Nanobody design against an Amblyomma barrier-to-autointegration factor-like protein

The target was a barrier-to-autointegration factor-like protein from the tick genus Amblyomma, possibly a single domain of it. The site lay across its C-terminal helices and neighboring loops.

Target sequence: MWRGAGGSNGSERHHSLGAVAERGSSRSHRVPCKYPCLEKPAMSTTSEKHRNFVSEPMGDKDVTDIAGIDGDLGTRMKDKGFDKAYIVVGKFLVTGRNRDEFIPWLKDVGGANDEQAEACFQCLNEYCREFC

Starting nanobody, 122 residues: EVQLQASGGGFVQPGGSLRLSCAASGADFKVVAPGWFRQAPGKEREFVSAIIVPPEELHYYADSVKGRFTISRDNSKNTVYLQMNSLRAEDTATYYCAWVGYNPSGYVYLYWGQGTQVTVSS

Predicted complex (target, then binder):
């Protein structure tokens, strides 16, 4: 029975996301998942922007080349000194690649909404598997 | 070769203070974010504080240390400091300095120093 399981509530999570069923509250309905965070990346719809960013070393790319950071959010981040993608990756690494430290910061520094912050976190997390 | 040398740890009673230092030497890289992490026995390493450098210095702190810890740096010595005041038993951990650097090849790296032990106990 899948309904109750993957929803693990434990602290020994992975990073991160929600779990399943009535616990969790996943997105649409239930995709059974033993380690939700690790299994879910393959189910996400990634944008072309996401795929382009993670496909090569970022160089001097603009902050808006990161998935989730549109022109308006990017402008607000540039006003705070975050104009290059590598600066944002630096912040991501300094937070220990930790969702609970990174996402609140992104919302604070640029006013990102939940969807934008999640897209950015996932993009940077995948980027760093290869290039960090 | 990048080398990070952390120092300043020690034993202190609750309510006391310590100042950690971390000096960087070595490789030609652009410094993005010097900072501090800590790890208590049996726990995962967690963020403590960092400075994001370009173009202005922005100072960041974990919620658990805001108001008690202050990060600063001395550019002429390529050194970052962590002033820890009002120390509590839960601050007991090995403290690691870490520097995020950007190298000429376009990669961003997190470099780690060796840890320095901080013990807060009666």
């Amino acid at each position: 029975m899948w309904r109750g399981a993957g929803g693990s509530n434990g602290s020994e999570r992975h990073h991160s996301l929600g779990a399943v069923a009535e616990r969790g509250s996943s997105r649409s309905h239930r995709v059974p998942c033993k380690y939700p965070c690790l299994e879910k990346p393959a189910m996400s719809t990634t944008s072309e922007k996401h795929r382009n960013f993670v496909s090569e070393p970022m160089g001097d790319k603009d902050v808006t080349d990161i998935a989730g950071i549109d022109g308006d959010l990017g402008t607000r981040m540039k006003d705070k000194g975050f104009d290059k993608a590598y600066i944002v990756v630096g912040k991501f690494l300094v937070t220990g690649r930790n969702r609970d430290e990174f996402i609140p910061w992104l919302k604070d520094v640029g006013g990102a909404n939940d969807e934008q912050a999640e897209a950015c976190f996932q993009c940077l997390n995948e980027y760093c598997r290869e290039f960090c | 070769e990048v080398q990070l040398q952390a120092s300043g740890g020690g034993f202190v009673q609750p309510g006391g203070s310590l100042r950690l230092s971390c000096a960087a030497s070595g490789a030609d890289f652009k410094v993005v974010a010097p900072g501090w992490f800590r790890q208590a026995p049996g726990k995962e390493r967690e963020f403590v504080s960092a400075i994001i450098v370009p173009p202005e210095e922005l100072h960041y702190y974990a919620d658990s240390v805001k108001g008690r810890f202050t990060i600063s740096r001395d550019n002429s010595k390529n050194t970052v400091y962590l002033q820890m005041n009002s120390l509590r038993a839960e601050d007991t951990a090995t403290y690691y300095c870490a520097w995020v650097g950007y190298n000429p090849s376009g990669y961003v790296y997190l470099y780690w120093g060796q840890g320095t032990q901080v013990t807060v106990s009666s």

Numbering runs sequentially along each chain, without an antibody scheme. All structures were computed rather than measured, so every effect on binding is a prediction. Each step was compared with the parent sequence, the best design up to that point.

Step 1. Per the model, L58I in CDR2 and Y107H in CDR3 together probably enhanced recognition of the target. The starting nanobody had no reliable placement, whereas this variant settled onto the site. I58 made no consistent contact and H107 only grazed target P57, so their contacts did not explain the gain, and neither could be credited alone. Both were carried forward.

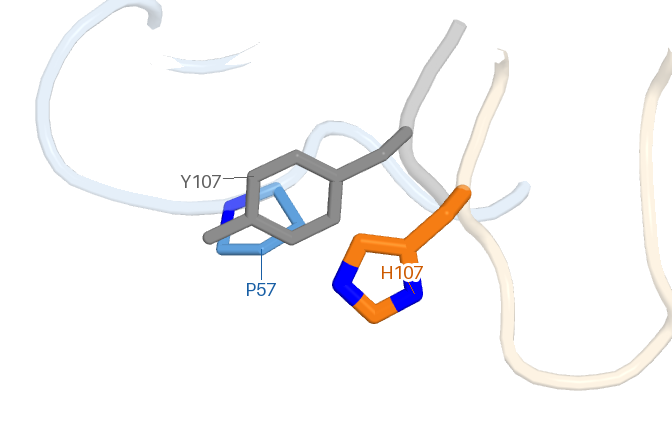
Y107H near target P57, with the old side chain in gray, the new one in orange and target residues in blue. The close-ups each come from a single predicted structure, whose polar contacts are dashed; the text follows the consensus of the predictions, so the two can differ.

Step 2. Introduced into CDR3, Y102N was a predicted setback for binding. The tyrosine had rested against target G59 and Y86 and hydrogen-bonded to target D60. With asparagine, the binder could no longer be placed with confidence. Asparagine can form hydrogen bonds but probably lacked the reach and flat surface needed here. Y102 stayed.

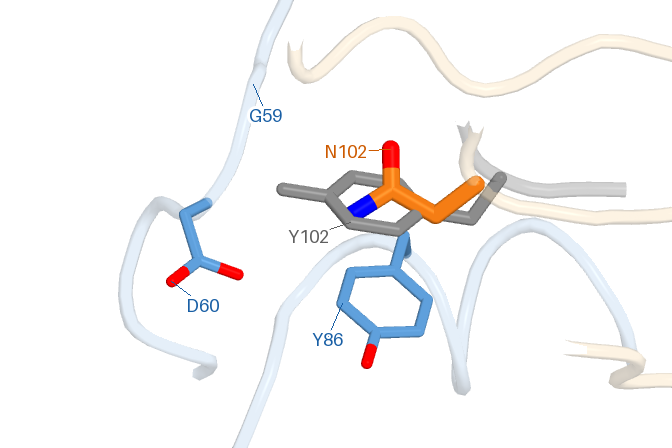
Y102N with target G59, D60 and Y86.

Step 3. With V32M in CDR1, affinity was expected to fall. The valine had sat against target Y86, and the methionine variant had no dependable pose. Both side chains are nonpolar, which suggested that a compact, branched shape fitted better than a long, flexible one. V32 was retained.

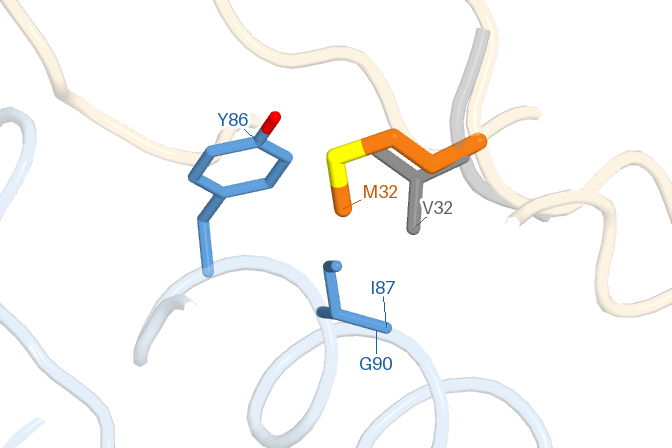
V32M with target Y86, I87 and G90.

Step 4. I'd call Y102G a loser for predicted binding. Glycine removed the ring that had lain against target G59 and Y86 and the hydrogen bond to target D60, and the pose became uncertain. As with asparagine, losing the aromatic side chain was the likely cause. The substitution was dropped.

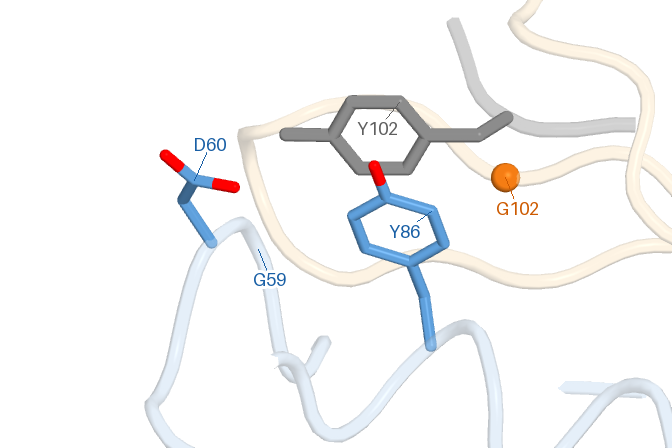
Y102G with target G59, D60 and Y86.

Step 5. G106Y in CDR3 left the binder's modeled hold on the target about as it was. The glycine had brushed target M58 and G59. The tyrosine lay against G59, and binder V100 picked up target V94, but the extra contact brought no clear benefit. The parent sequence was kept.

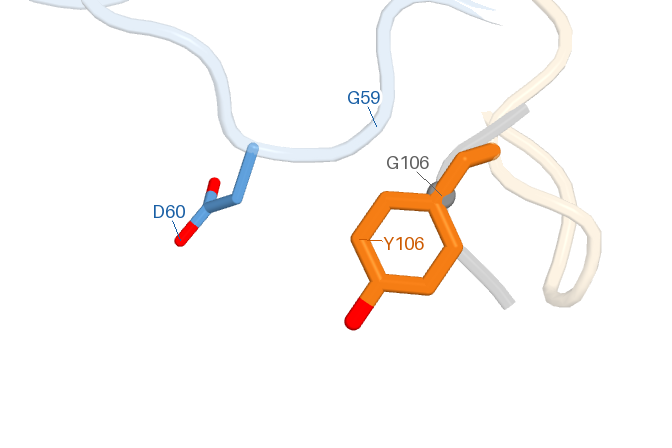
G106Y with target G59 and D60.

Step 6. Per the model, Y109R in CDR3 probably improved recognition. The tyrosine had made no lasting contact, while the arginine lightly touched target L93 and C132 in a shifted pose. Contacts this faint did not account for the gain, which may have come from the repositioning. R109 joined the parent sequence.

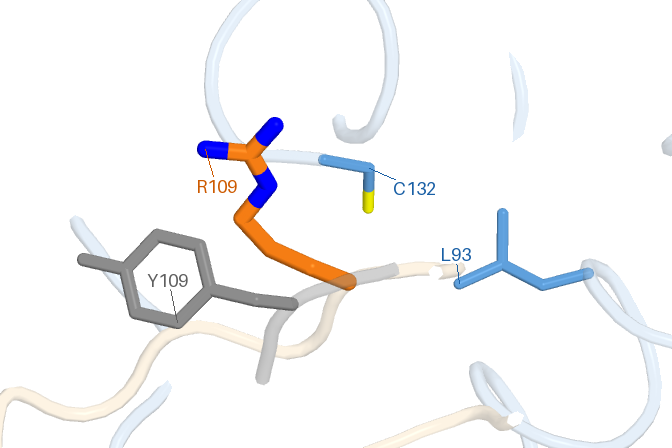
Y109R with target L93 and C132.

Step 7. Introduced together into CDR3, G106D and L110P were a large predicted setback. The backbone of G106 had hydrogen-bonded to that of target G59, and L110 had just reached target L93. The variant had no trustworthy pose. Aspartate added charge near a loop bearing the acidic target D60, and proline constrains the backbone, so either could have been responsible. Both were discarded.

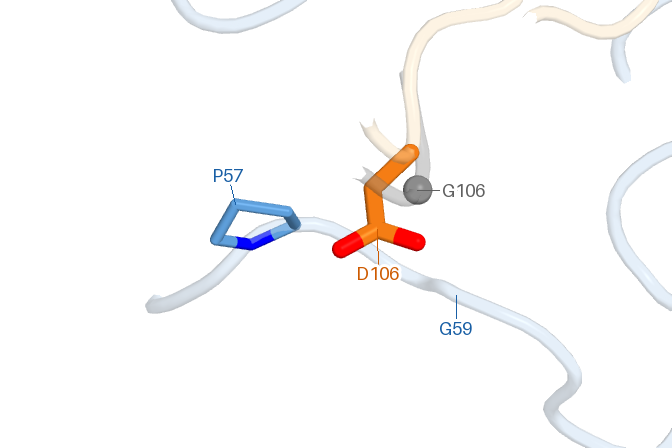
G106D with target P57 and G59.

Step 8. With P54A in CDR2, affinity was expected to rise. The proline had leaned on target I87, whereas the alanine met target G81. Elsewhere the backbone of binder G106 gained a hydrogen bond to target Y127, and binder H107 lost its packing against target P57. Removing the proline ring may have let CDR2 settle more comfortably. A54 was carried forward.

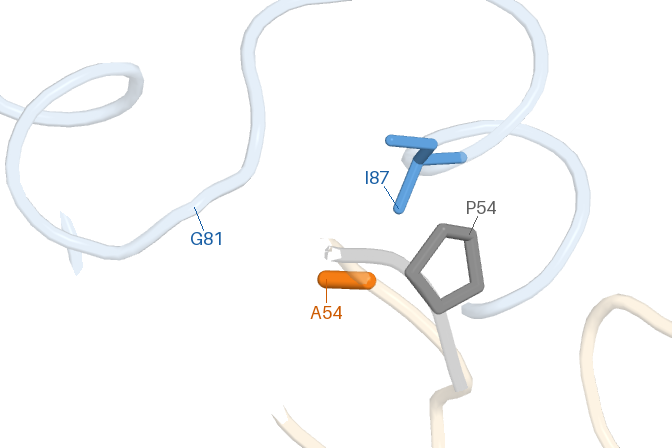
P54A with target G81 and I87.

Step 9. I'd call A33Y in CDR1 with I52T in CDR2 a heavy loser for predicted binding. A33 had contacted target V94. The tyrosine spread across target I87, G90, K91 and V94 and hydrogen-bonded to the I87 backbone. The threonine, however, gave up the isoleucine's contacts with target F82 and K91 and only skimmed I87. The pose moved: binder P55 and Y60 gained target D83 and F82, while binder A50, A54 and I58 lost target V94, G81 and F82, respectively. Crowding at 33, polarity at 52 or both could have been to blame. Neither was kept.

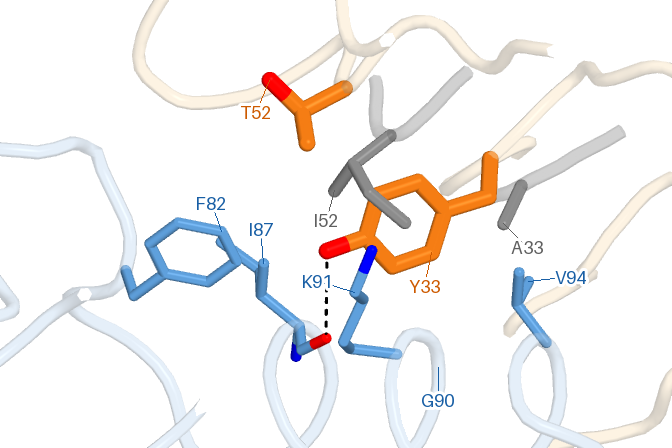
A33Y and I52T with target F82, I87, G90, K91 and V94.

Step 10. I52V left the modeled hold on the target much tighter. Like isoleucine, valine nestled against target F82 and K91. Binder F47 gained target T95 and binder H107 regained target P57, while binder P55 lost target G81. Removing one methylene group plausibly let the surfaces fit together better while keeping this spot nonpolar. V52 entered the parent sequence.

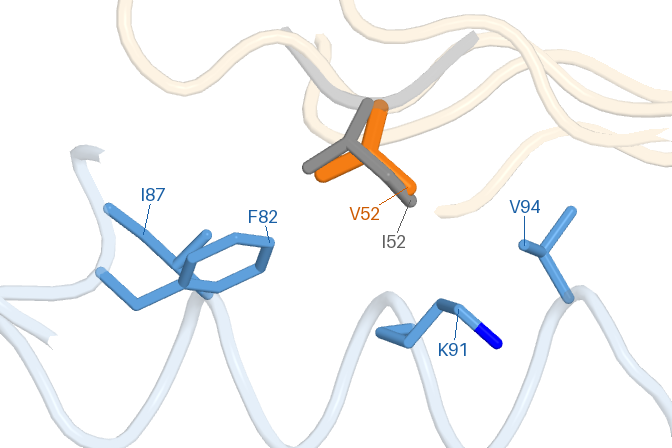
I52V with target F82, I87, K91 and V94.

Step 11. Per the model, G106Q with L110Y probably impaired recognition severely. The glutamine lost the glycine's light contacts with target P57, M58, G59 and Y127, while the tyrosine pressed on target L93, which leucine had only grazed. In the shifted pose, binder V52, P55 and Y60 gained target V94, G81 and a hydrogen bond to K91, respectively. However, binder A33 and F37 both lost target V94, and F37 also lost target T95. Added bulk may have displaced the binder, though the pair did not reveal which position mattered. Both were dropped.

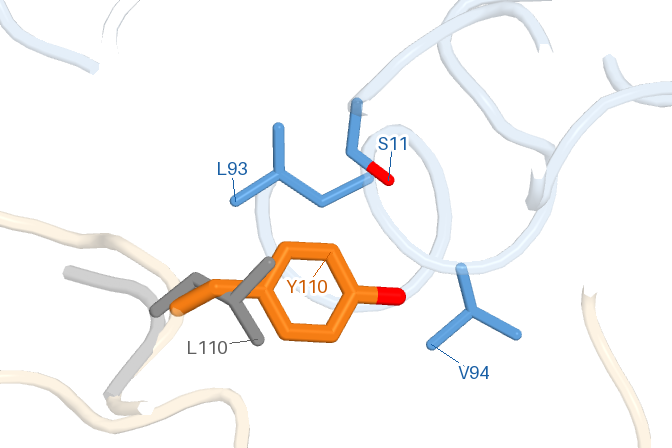
L110Y with target S11, L93 and V94.

Step 12. Introduced into this parent sequence, Y102S was a predicted setback. The tyrosine had lain against target G59 and Y86 and now hydrogen-bonded to the G59 backbone. Serine held no stable contact, and binder V100 lost target G90. A hydroxyl on so short a side chain apparently could not substitute for tyrosine. Y102 remained.

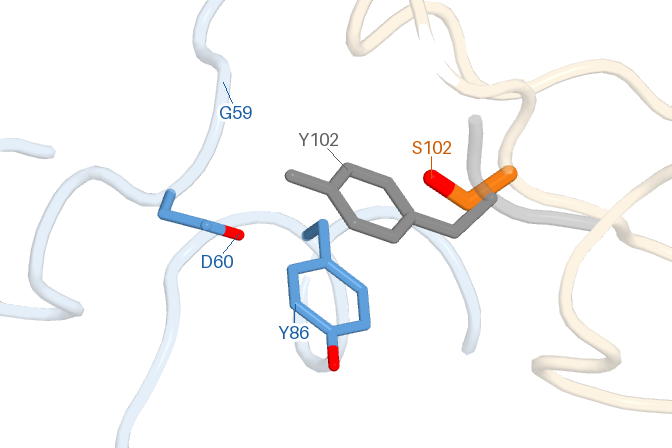
Y102S with target G59, D60 and Y86.

Step 13. With G106T, affinity was expected to hold roughly steady. The threonine lost the glycine's glancing contacts with target P57, M58, G59 and Y127, but the pose adjusted and binder H107 hydrogen-bonded to the G59 backbone. Together with G106Y, this suggested that glycine was not essential here. The parent sequence was unchanged.

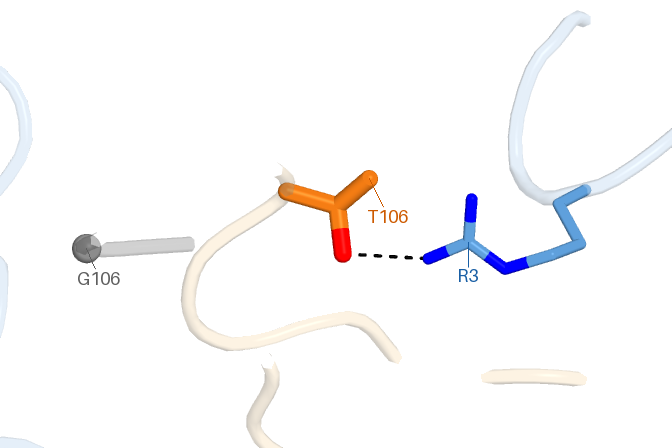
G106T with target R3.

Step 14. I'd call H107M neutral for predicted binding. Methionine kept the histidine's contact with target P57 and also reached target F131. The pose shifted, and binder G106 formed a backbone-to-backbone hydrogen bond with target G59. A flexible nonpolar side chain seemed acceptable beside these rings but offered no clear advantage, so H107 stayed.

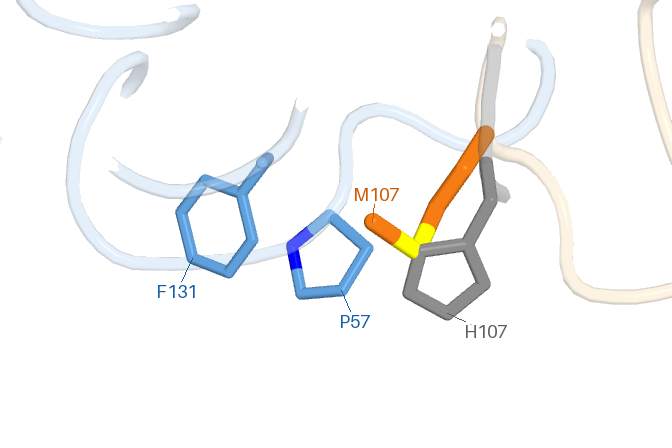
H107M with target P57 and F131.

Step 15. Y102D left the modeled hold much looser. Aspartate lost the tyrosine's packing and hydrogen bond at target G59 and kept only a faint contact with target Y86. Beyond removing the ring, it placed a negative charge near target D60, which may have added to the damage. It was not adopted.

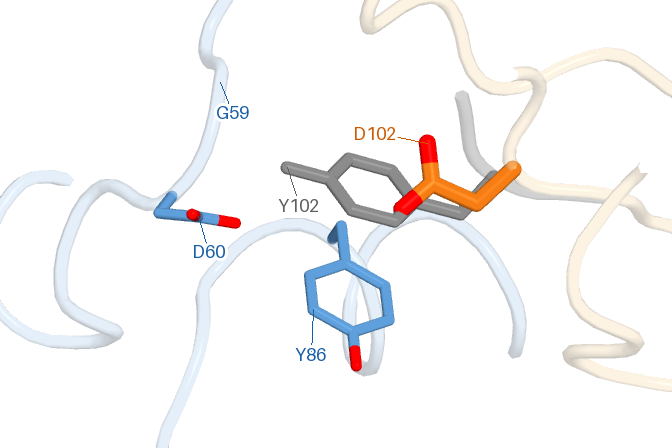
Y102D with target G59, D60 and Y86.

Step 16. Per the model, L110F probably impaired recognition severely. Phenylalanine made fuller contact with target L93 than leucine had, but the pose shifted and binder Y60 lost both its packing and its hydrogen bond with target W105. This showed that an aromatic residue at 110 could be costly by itself, perhaps by levering the binder out of position. L110 was retained.

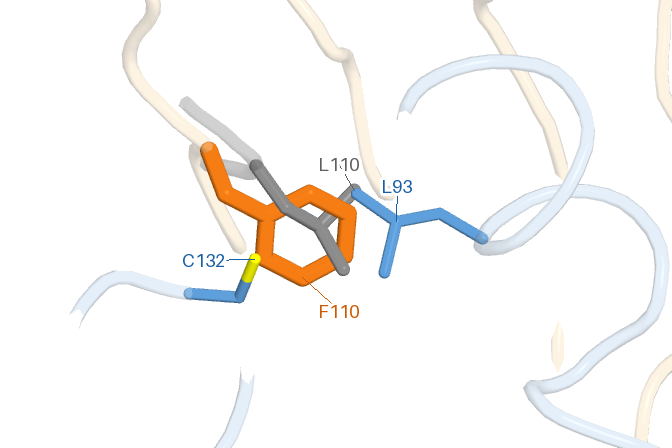
L110F with target L93 and C132.

The best design was the one from step 10, carrying I52V, P54A, L58I, Y107H and Y109R. Its interface was modeled with confidence, and its predicted binding was far better than that of the starting nanobody.

Final sequence: EVQLQASGGGFVQPGGSLRLSCAASGADFKVVAPGWFRQAPGKEREFVSAIVVAPEEIHYYADSVKGRFTISRDNSKNTVYLQMNSLRAEDTATYYCAWVGYNPSGHVRLYWGQGTQVTVSS

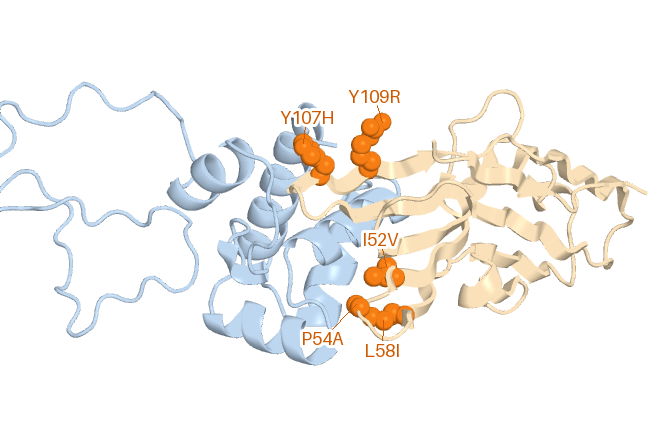
The final complex, with the target in pale blue, the binder in pale orange and the side chains that differ from the start as orange spheres.

The predictions favored a largely nonpolar face over the target helix running from Y86 to T95. Binder A33, A50 and V100 surrounded target V94 together with framework F37 and F47, and framework Y60 met target K91 and W105. In CDR2, V52 and I58 covered target F82, with A54 against target G81 and I87. Binder K30, V32 and Y102 converged on target Y86, while H107 and V108 met target P57 and M58. Several of these binder positions were never varied, so their roles rested on modeled contacts alone.

The clearest preferences were tyrosine at binder position 102, valine at 32 and 52, alanine over proline at 54, and leucine at 110. Arginine at 109 helped without an evident contact to explain it. Position 106 tolerated tyrosine or threonine, and 107 tolerated methionine. The predictions argued against small or acidic residues at 102, a longer side chain at 32, aromatic bulk at 110, and the pairs A33Y with I52T, G106D with L110P, and G106Q with L110Y. They favored side chains sized to preserve the fit of the whole interface over larger ones that only added local contact.